# Nanobody interface review: succinate dehydrogenase assembly factor 2

The target is succinate dehydrogenase assembly factor 2 from *Candidatus* Legionella polyplacis.

Target sequence: MINSILSKRYRKIKWRCRRGILELDLIFRKFVNNNISLLSNKQLFFFEILINYDDQVLFDWFMGYKFPSDKNIQNIIETININNFIYK

Starting nanobody, numbered sequentially along the chain: QVQLVESGGGLVQAGGSLTLSCVASGRTDDIIIMGWFRQAPGKEREFVAAISRSGVNTNYADSVKGRFTISRDDAKNTVYLQMNSLKPEETAVYYCAARDRSYGGGMRGNIKYWGQGTQVTVSS

Modelled complex:
């Protein structure tokens, strides 16, 4: 039961992580492939909120041109950037 | 684009401490992450620590947690690695690395800038 629920949740996340901007597609695919099962429940909650933003908003945030007002959204963006820095 | 210069390496006895510095120059406003990797002889380069531009988010390899601390000084464009309780197996060349926001430059994306490395030798 619980493993089936997590599997469905992860499939939905992976599907929504495909983006129309190449940089975002690469950022999310690298992060999801390496890290999705390691996220805390809080991190996963805010990650799911994050991926519902439009590509241009996400691009500006990930590239550091603009900053979200929500500290939890800023925190998950920085977590993604650090994890993608660590791994090949 | 971005140049990284490490300093502070040297010889230290086991249990001792050492502080590494990495000074960034060039297009430093574009840097979003800085960190440290190390390479022991005959081994692949491995992650040690990283810090976000904001300084709020840090990450450490499990082997160094509680003993190493990464920090930054924005005014000097400098990142520090405080290494305490050093062990002989931590003998390696330590490399500073950075990632900038110019993501689209590489074929596979995420290109890191690297310093020349600084040798740390921990004697028994």

All structures and outcomes here were computed, and none was confirmed by experiment.

## The CDR loops at target Glu78, Met63 and Phe85

The first design made two changes to the starting nanobody, N57W in CDR2 and R101M in CDR3, and predicted binding was much weaker. Binder Asn57 had hydrogen-bonded to target Glu78, while Arg101 had bonded to the backbone of target Met63 and Gly64 and rested against Met63 and Tyr65. Tryptophan is far bulkier than asparagine, and methionine lacks arginine's hydrogen-bond donors. Either could have mattered, but the variant had no reliable pose to examine. The start remained the working design.

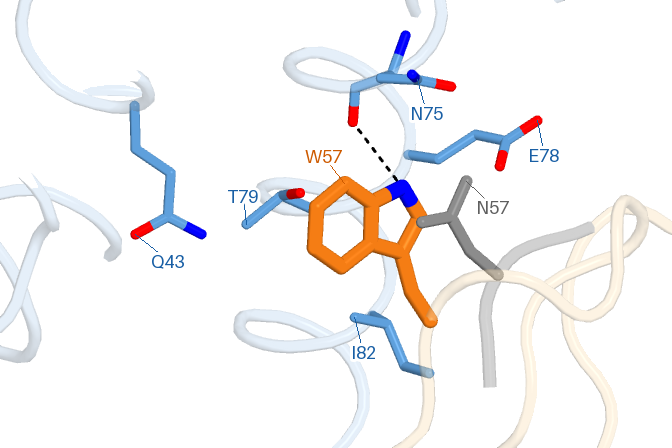
N57W is shown near target Asn75, Glu78 and Ile82, with the old side chain in gray, the new one in orange and the target's residues in blue. The close-ups each come from a single predicted structure, whose polar contacts are dashed; the description keeps to bonds found in a majority of the models.

Pairing G35I in CDR1 with S54D in CDR2 was strongly disfavored by the calculation. Binder Gly35 had only grazed target Phe85, and Ser54 had hydrogen-bonded to target Glu78. The new complex could not be placed with confidence. Isoleucine may have crowded the phenyl ring, and aspartate would have put a negative charge beside a glutamate.

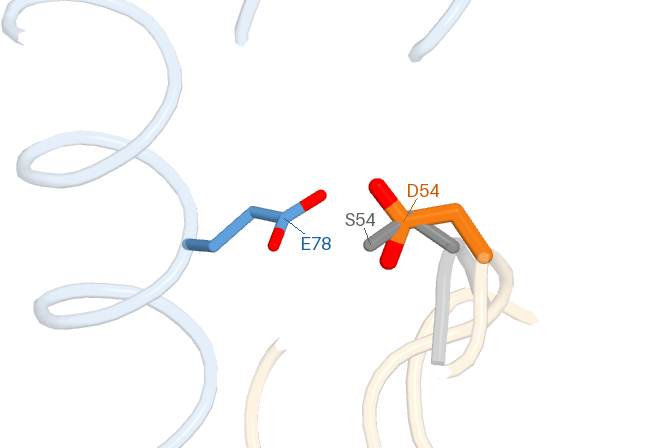
S54D is shown beside target Glu78, with the variant laid onto the earlier design's pose.

R101T and K112L, both in CDR3, were together predicted to weaken binding. Binder Thr101 still touched target Met63 but lost arginine's backbone hydrogen bonds and its contact with Tyr65. Leu112 stayed against target Phe85 without lysine's bond to that residue's backbone, and binder Ala97 also lost contact with Phe85. Both changes removed a long donor side chain, suggesting that packing alone did not replace the bonds to the target's main chain.

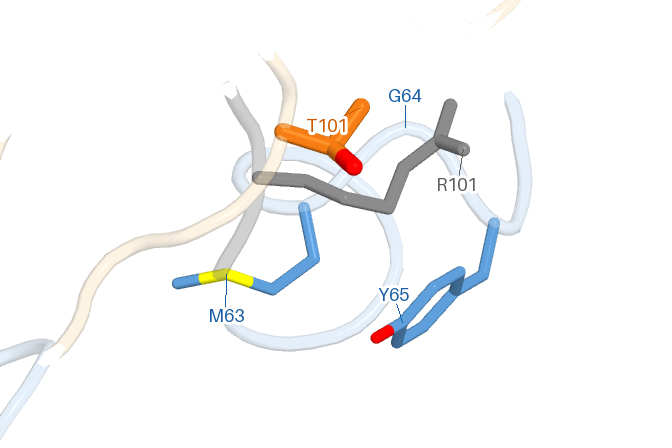
R101T is shown with target Met63, Gly64 and Tyr65.

The next design combined R101F with Y103V and was expected to hurt binding. Phenylalanine could not supply the hydrogen bonds of binder Arg101, and valine offered much less surface than Tyr103, which had lain against target Ile27 and Met63. Both losses were plausible causes, although the modelled pose was too uncertain to confirm either.

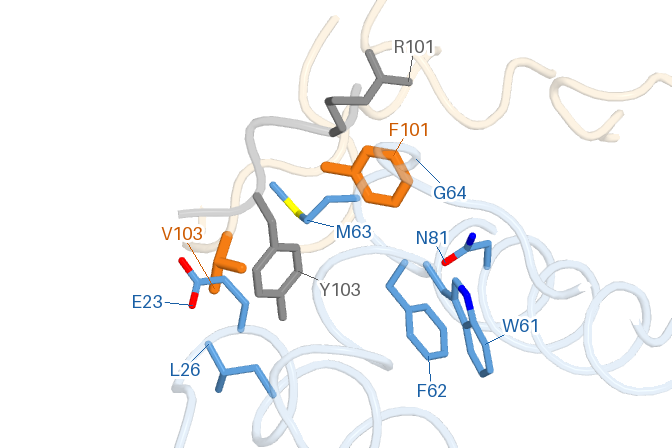
R101F and Y103V are shown amid target residues including Glu23, Phe62, Met63 and Gly64.

## CDR3 near target Glu23 and the surroundings of Phe85

G105R, alone in CDR3, left predicted binding about the same. Binder Gly105 had no consistent contact with the target, whereas the arginine formed a salt bridge with target Glu23. An exposed ion pair can cost as much in lost hydration and side-chain freedom as it returns, which may be why this one brought no gain. The change was not kept.

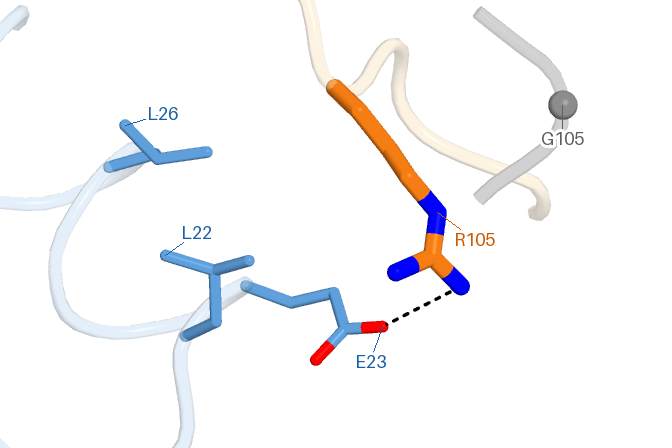
G105R is shown near target Leu22, Glu23 and Leu26, with the old binder laid onto the new pose.

With G35K and G104R, predicted binding became far weaker. The two binder glycines had only brushed the target, Gly35 at Phe85 and Gly104 at Glu23, and no dependable pose emerged once they were replaced. Lysine at 35 would have brought both bulk and charge to a hydrophobic spot. The effect of Arg104 could not be separated from that.

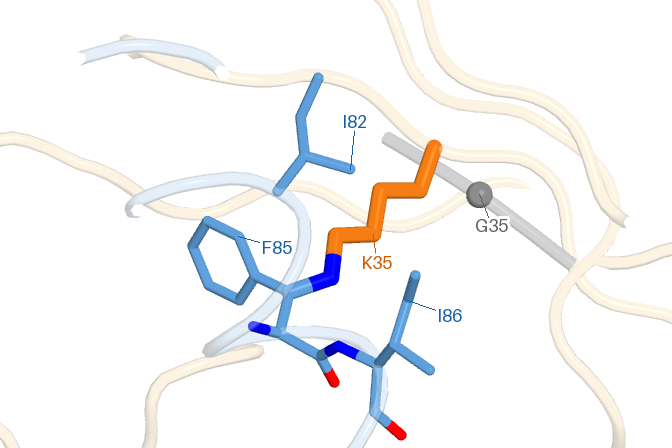
G35K is shown near target Ile82, Phe85 and Ile86.

A design carrying G35Y and K112F was also heavily disfavored by the calculation. Phenylalanine could not reproduce the hydrogen bond from binder Lys112 to the backbone of target Phe85, and the prediction did not settle on a trustworthy complex. Branched, charged and aromatic replacements for binder Gly35 had now all accompanied large losses. That suggested little room beside Phe85, though each had come with a second change.

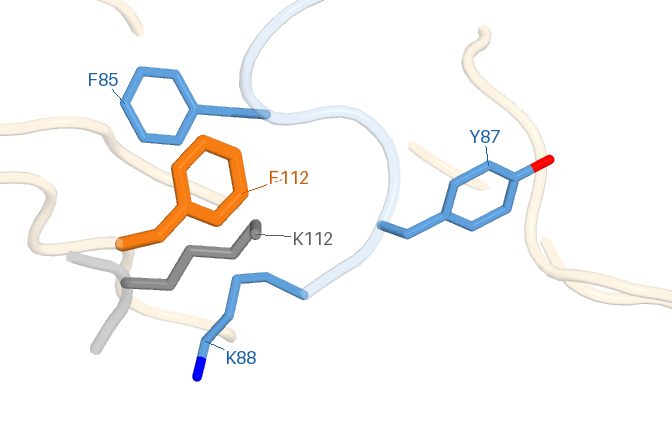
K112F is shown with target Phe85, Tyr87 and Lys88.

I33Q in CDR1, together with R101W, was predicted to weaken binding sharply. Binder Ile33 had nestled against target Asn81, Ile82 and Phe85, a largely nonpolar surface that would seem a poor match for glutamine's amide. Tryptophan replaced the flexible, charged Arg101 with a rigid ring. With no credible pose for the variant, these explanations remained inferences.

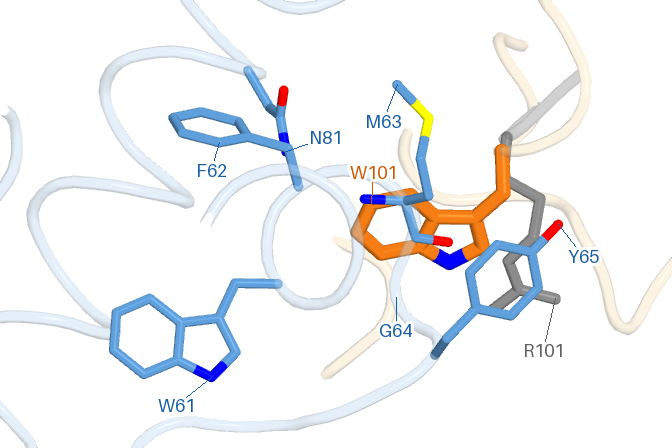
R101W is shown near target Phe62, Met63, Gly64 and Tyr65, with the variant laid onto the earlier design's pose.

S54G with K112R made no appreciable difference to predicted binding. Binder Gly54 gave up serine's hydrogen bond to target Glu78, while Arg112 preserved both the packing against target Phe85 and the bond to its backbone. Arginine thus appeared able to do lysine's job. The Ser54 bond looked dispensable, unless the two changes offset each other. Neither was carried forward.

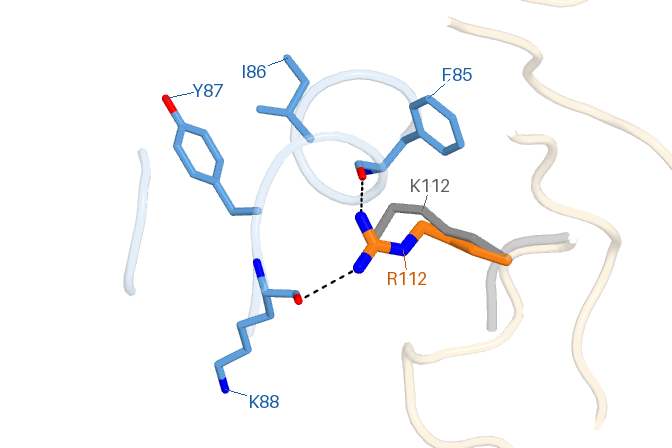
K112R is shown with target Phe85, Ile86, Tyr87 and Lys88.

Combining A50V in CDR2 with A97W in CDR3 was expected to hurt considerably. Both binder alanines had sat directly against target Phe85, and the variant yielded no convincing pose. Their small methyl groups probably left space for the target's ring, which larger side chains, especially tryptophan, could have filled.

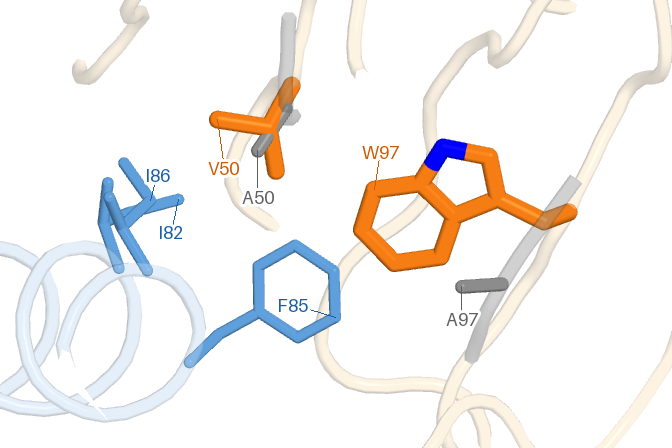
A50V and A97W are shown around target Ile82, Phe85 and Ile86.

The single CDR3 change R108L was neutral in the calculation. Binder Arg108 had made only a glancing contact with target Leu26, and leucine made no lasting contact at all. A hydrophobic side chain presumably had little to offer where it did not reach the target. The working design was still the starting nanobody.

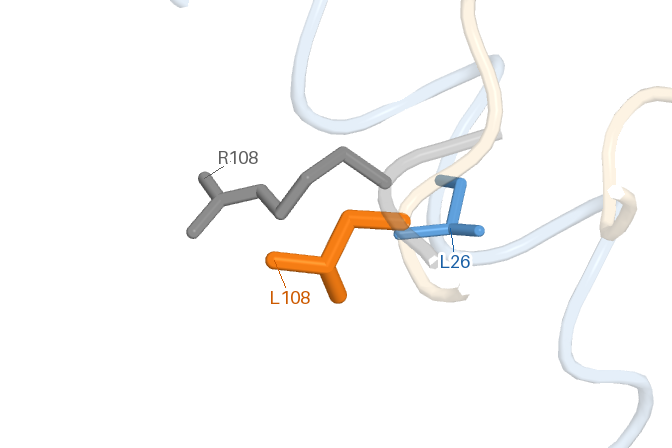
R108L is shown near target Leu26.

## CDR1 and CDR3 along target Met63 and Glu23

I32L in CDR1 and R99H in CDR3 were jointly predicted to strengthen binding. Binder Ile32 had lightly touched target Phe62 and Asn81, whereas leucine, branching farther from the backbone, packed against target Met63. His99 retained arginine's contact with target Phe85, using a compact ring in place of a long charged chain. Better nonpolar fit at either site could have explained the gain. Both changes entered the working design.

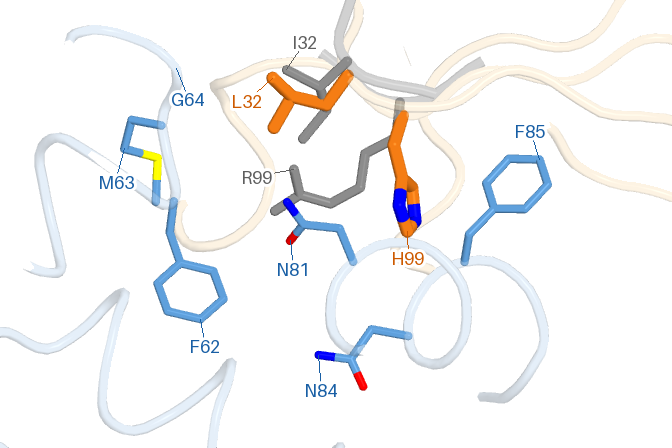
R99H and I32L are shown with target residues including Phe62, Met63, Asn81 and Phe85.

Adding Y103P and G105A to this working design gave weaker predicted binding. Binder Tyr103 had leaned on target Ile27, but proline only skimmed Glu23. New hydrogen bonds ran from the backbones of binder Gly104 and Ala105 to target Glu23 and from binder Asn59 to target Asn83, and binder Ala50 gained contact with target Ile82. However, binder Ala97 parted from target Phe85 and binder Asn110 from target Lys30. The lost packing, or proline's constraint on the loop, may have outweighed these additions, and the pair was dropped.

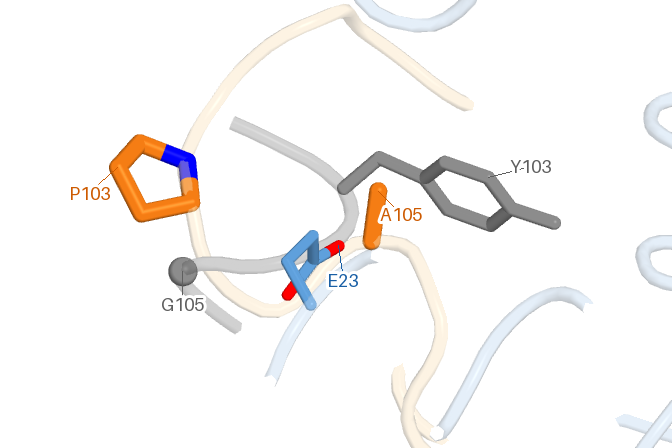
Y103P and G105A are shown near target Glu23, with the old binder laid onto the new pose.

## CDR2 along the target helix from Asn75 to Ile86

The calculation disfavored A50V when it was paired with N59G. Binder Val50 extended alanine's contact with target Phe85 to Ile82 and Ile86, but Gly59 abandoned asparagine's packing on those same isoleucines. Binder Asn110 again lost touch with target Lys30. Valine could evidently fit in the model, yet it may have been too tight or simply unable to compensate for the missing Asn59 side chain. Neither change was retained.

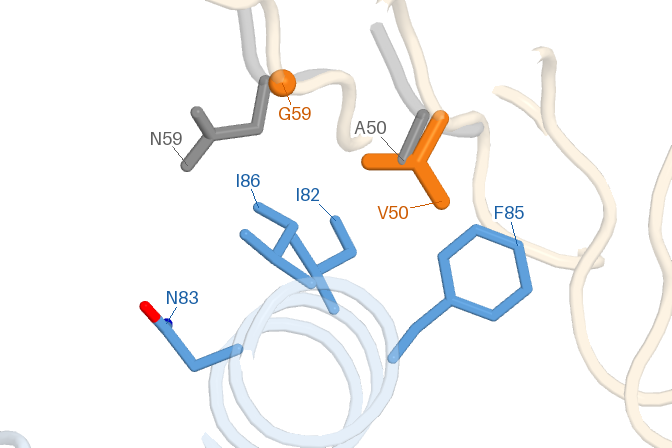
A50V and N59G are shown with target Ile82, Asn83, Phe85 and Ile86.

Predicted binding was stronger with N57V in CDR2 and A98L in CDR3. In the working design, binder Asn57 had hydrogen-bonded to target Asn75 and Glu78. Valine gave up these bonds but packed against both residues and target Ile82. Binder Leu98, like the alanine before it, hardly touched target Phe85. The contacts pointed to a compact hydrophobe suiting position 57, where bulky tryptophan had been part of a large loss, but an indirect effect of Leu98 was also possible. Both changes were carried forward.

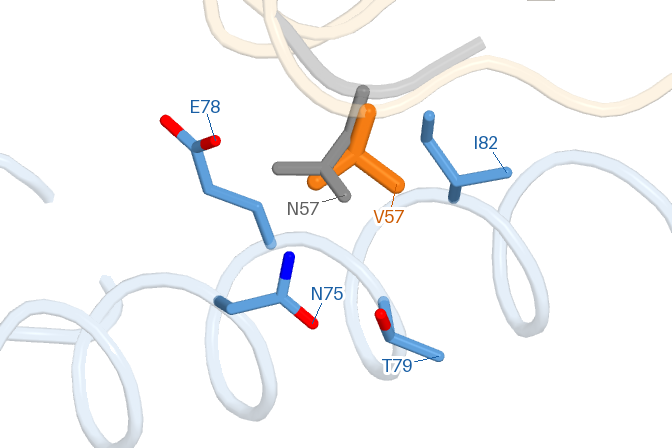
N57V is shown with target Asn75, Glu78, Thr79 and Ile82.

## The target's Leu26 patch and the binder's loop edges

G104I, made alone in CDR3, was expected to help binding. Binder Gly104 had hovered near target Leu22, Glu23, Leu26, Ile27 and Met63 with no side chain to engage them. Isoleucine settled against Glu23, Leu26 and Ile27. Binder Tyr103 left Ile27 and gained a hydrogen bond to target Asn84, while binder Asn110 lost its hydrogen bond to target Lys30. Here the gain belonged to one change, probably because it covered a nonpolar patch that the charged arginine tried earlier would have suited less well. Ile104 joined the working design.

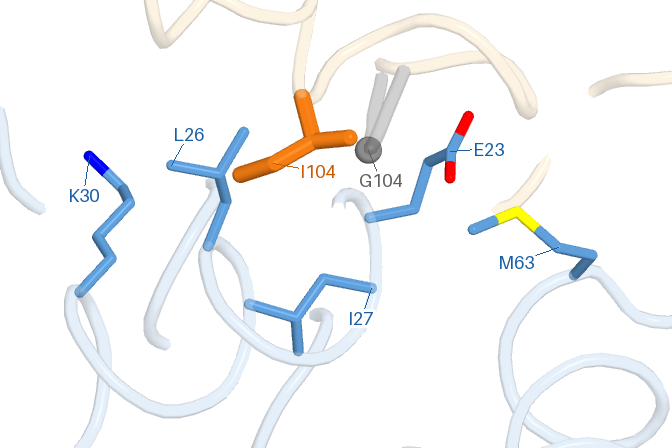
G104I is shown with target Glu23, Leu26, Ile27, Lys30 and Met63.

V56G in CDR2 combined with K112F was predicted to weaken binding greatly. Binder Val56 had been only marginally in contact with target Asn75 and Glu78, and glycine kept just a faint contact with Glu78. Phe112 lay against target Phe85 but lacked lysine's bond to its backbone. Binder Val57 also lost contact with target Asn75, and binder Tyr103 lost its bonds to target Asn81 and Asn84, although binder Asn59 gained one to target Asn83. The damage fitted a need for a donor at 112, but Gly56 may also have loosened CDR2. The working design stayed as it was.

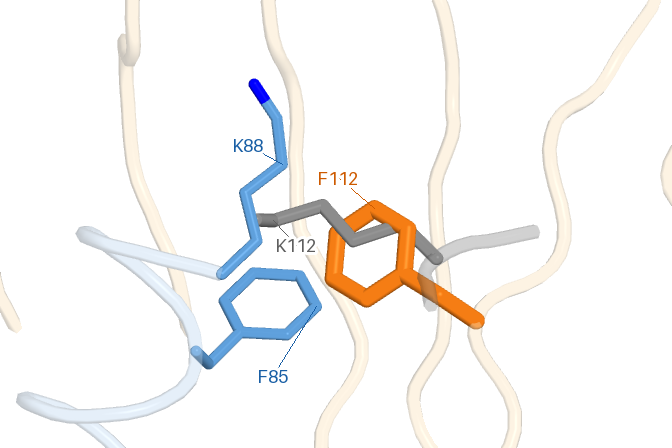
K112F is shown with target Phe85 and Lys88.

## The interface as a whole

The best design carried I32L, N57V, A98L, R99H and G104I. Its predicted binding was much stronger than that of the start, and its interface was modelled with confidence.

Final sequence: QVQLVESGGGLVQAGGSLTLSCVASGRTDDILIMGWFRQAPGKEREFVAAISRSGVVTNYADSVKGRFTISRDDAKNTVYLQMNSLKPEETAVYYCALHDRSYIGGMRGNIKYWGQGTQVTVSS

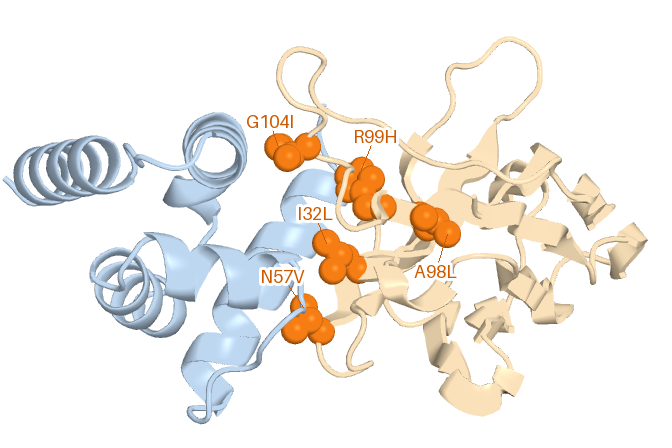
The whole final complex is shown with the target in pale blue, the binder in pale orange and the side chains that differ from the start as orange spheres.

The predictions favored a close, largely nonpolar fit around target Ile82, Phe85 and Ile86. Binder Ile33, Phe37, Ala50, Ala97 and His99 surrounded Phe85, with Phe47 on Ile86 and Asn59 on both isoleucines. Along the same target helix, binder Ser52 and Ser54 bonded to Glu78, and a compact valine suited position 57. The clearest single gain came from a branched hydrophobe at binder 104, covering target Leu26 and Ile27.

The calculations also favored long, positively charged donors reaching the target's backbone: arginine at binder 101 for Met63, and lysine or arginine at 112 for Phe85. Tyrosine at 103 supplied both bulk and hydrogen bonds to target Asn81 and Asn84.

The disfavored designs enlarged binder Gly35, Ala50 or Ala97, put tryptophan at 57, placed an acid facing target Glu78, made Ile33 polar, trimmed Asn59 or Tyr103, or removed the charged donors at 101 and 112. All those changes were tried in pairs, so the warnings that recurred, at 35, 101 and 112, were the best supported.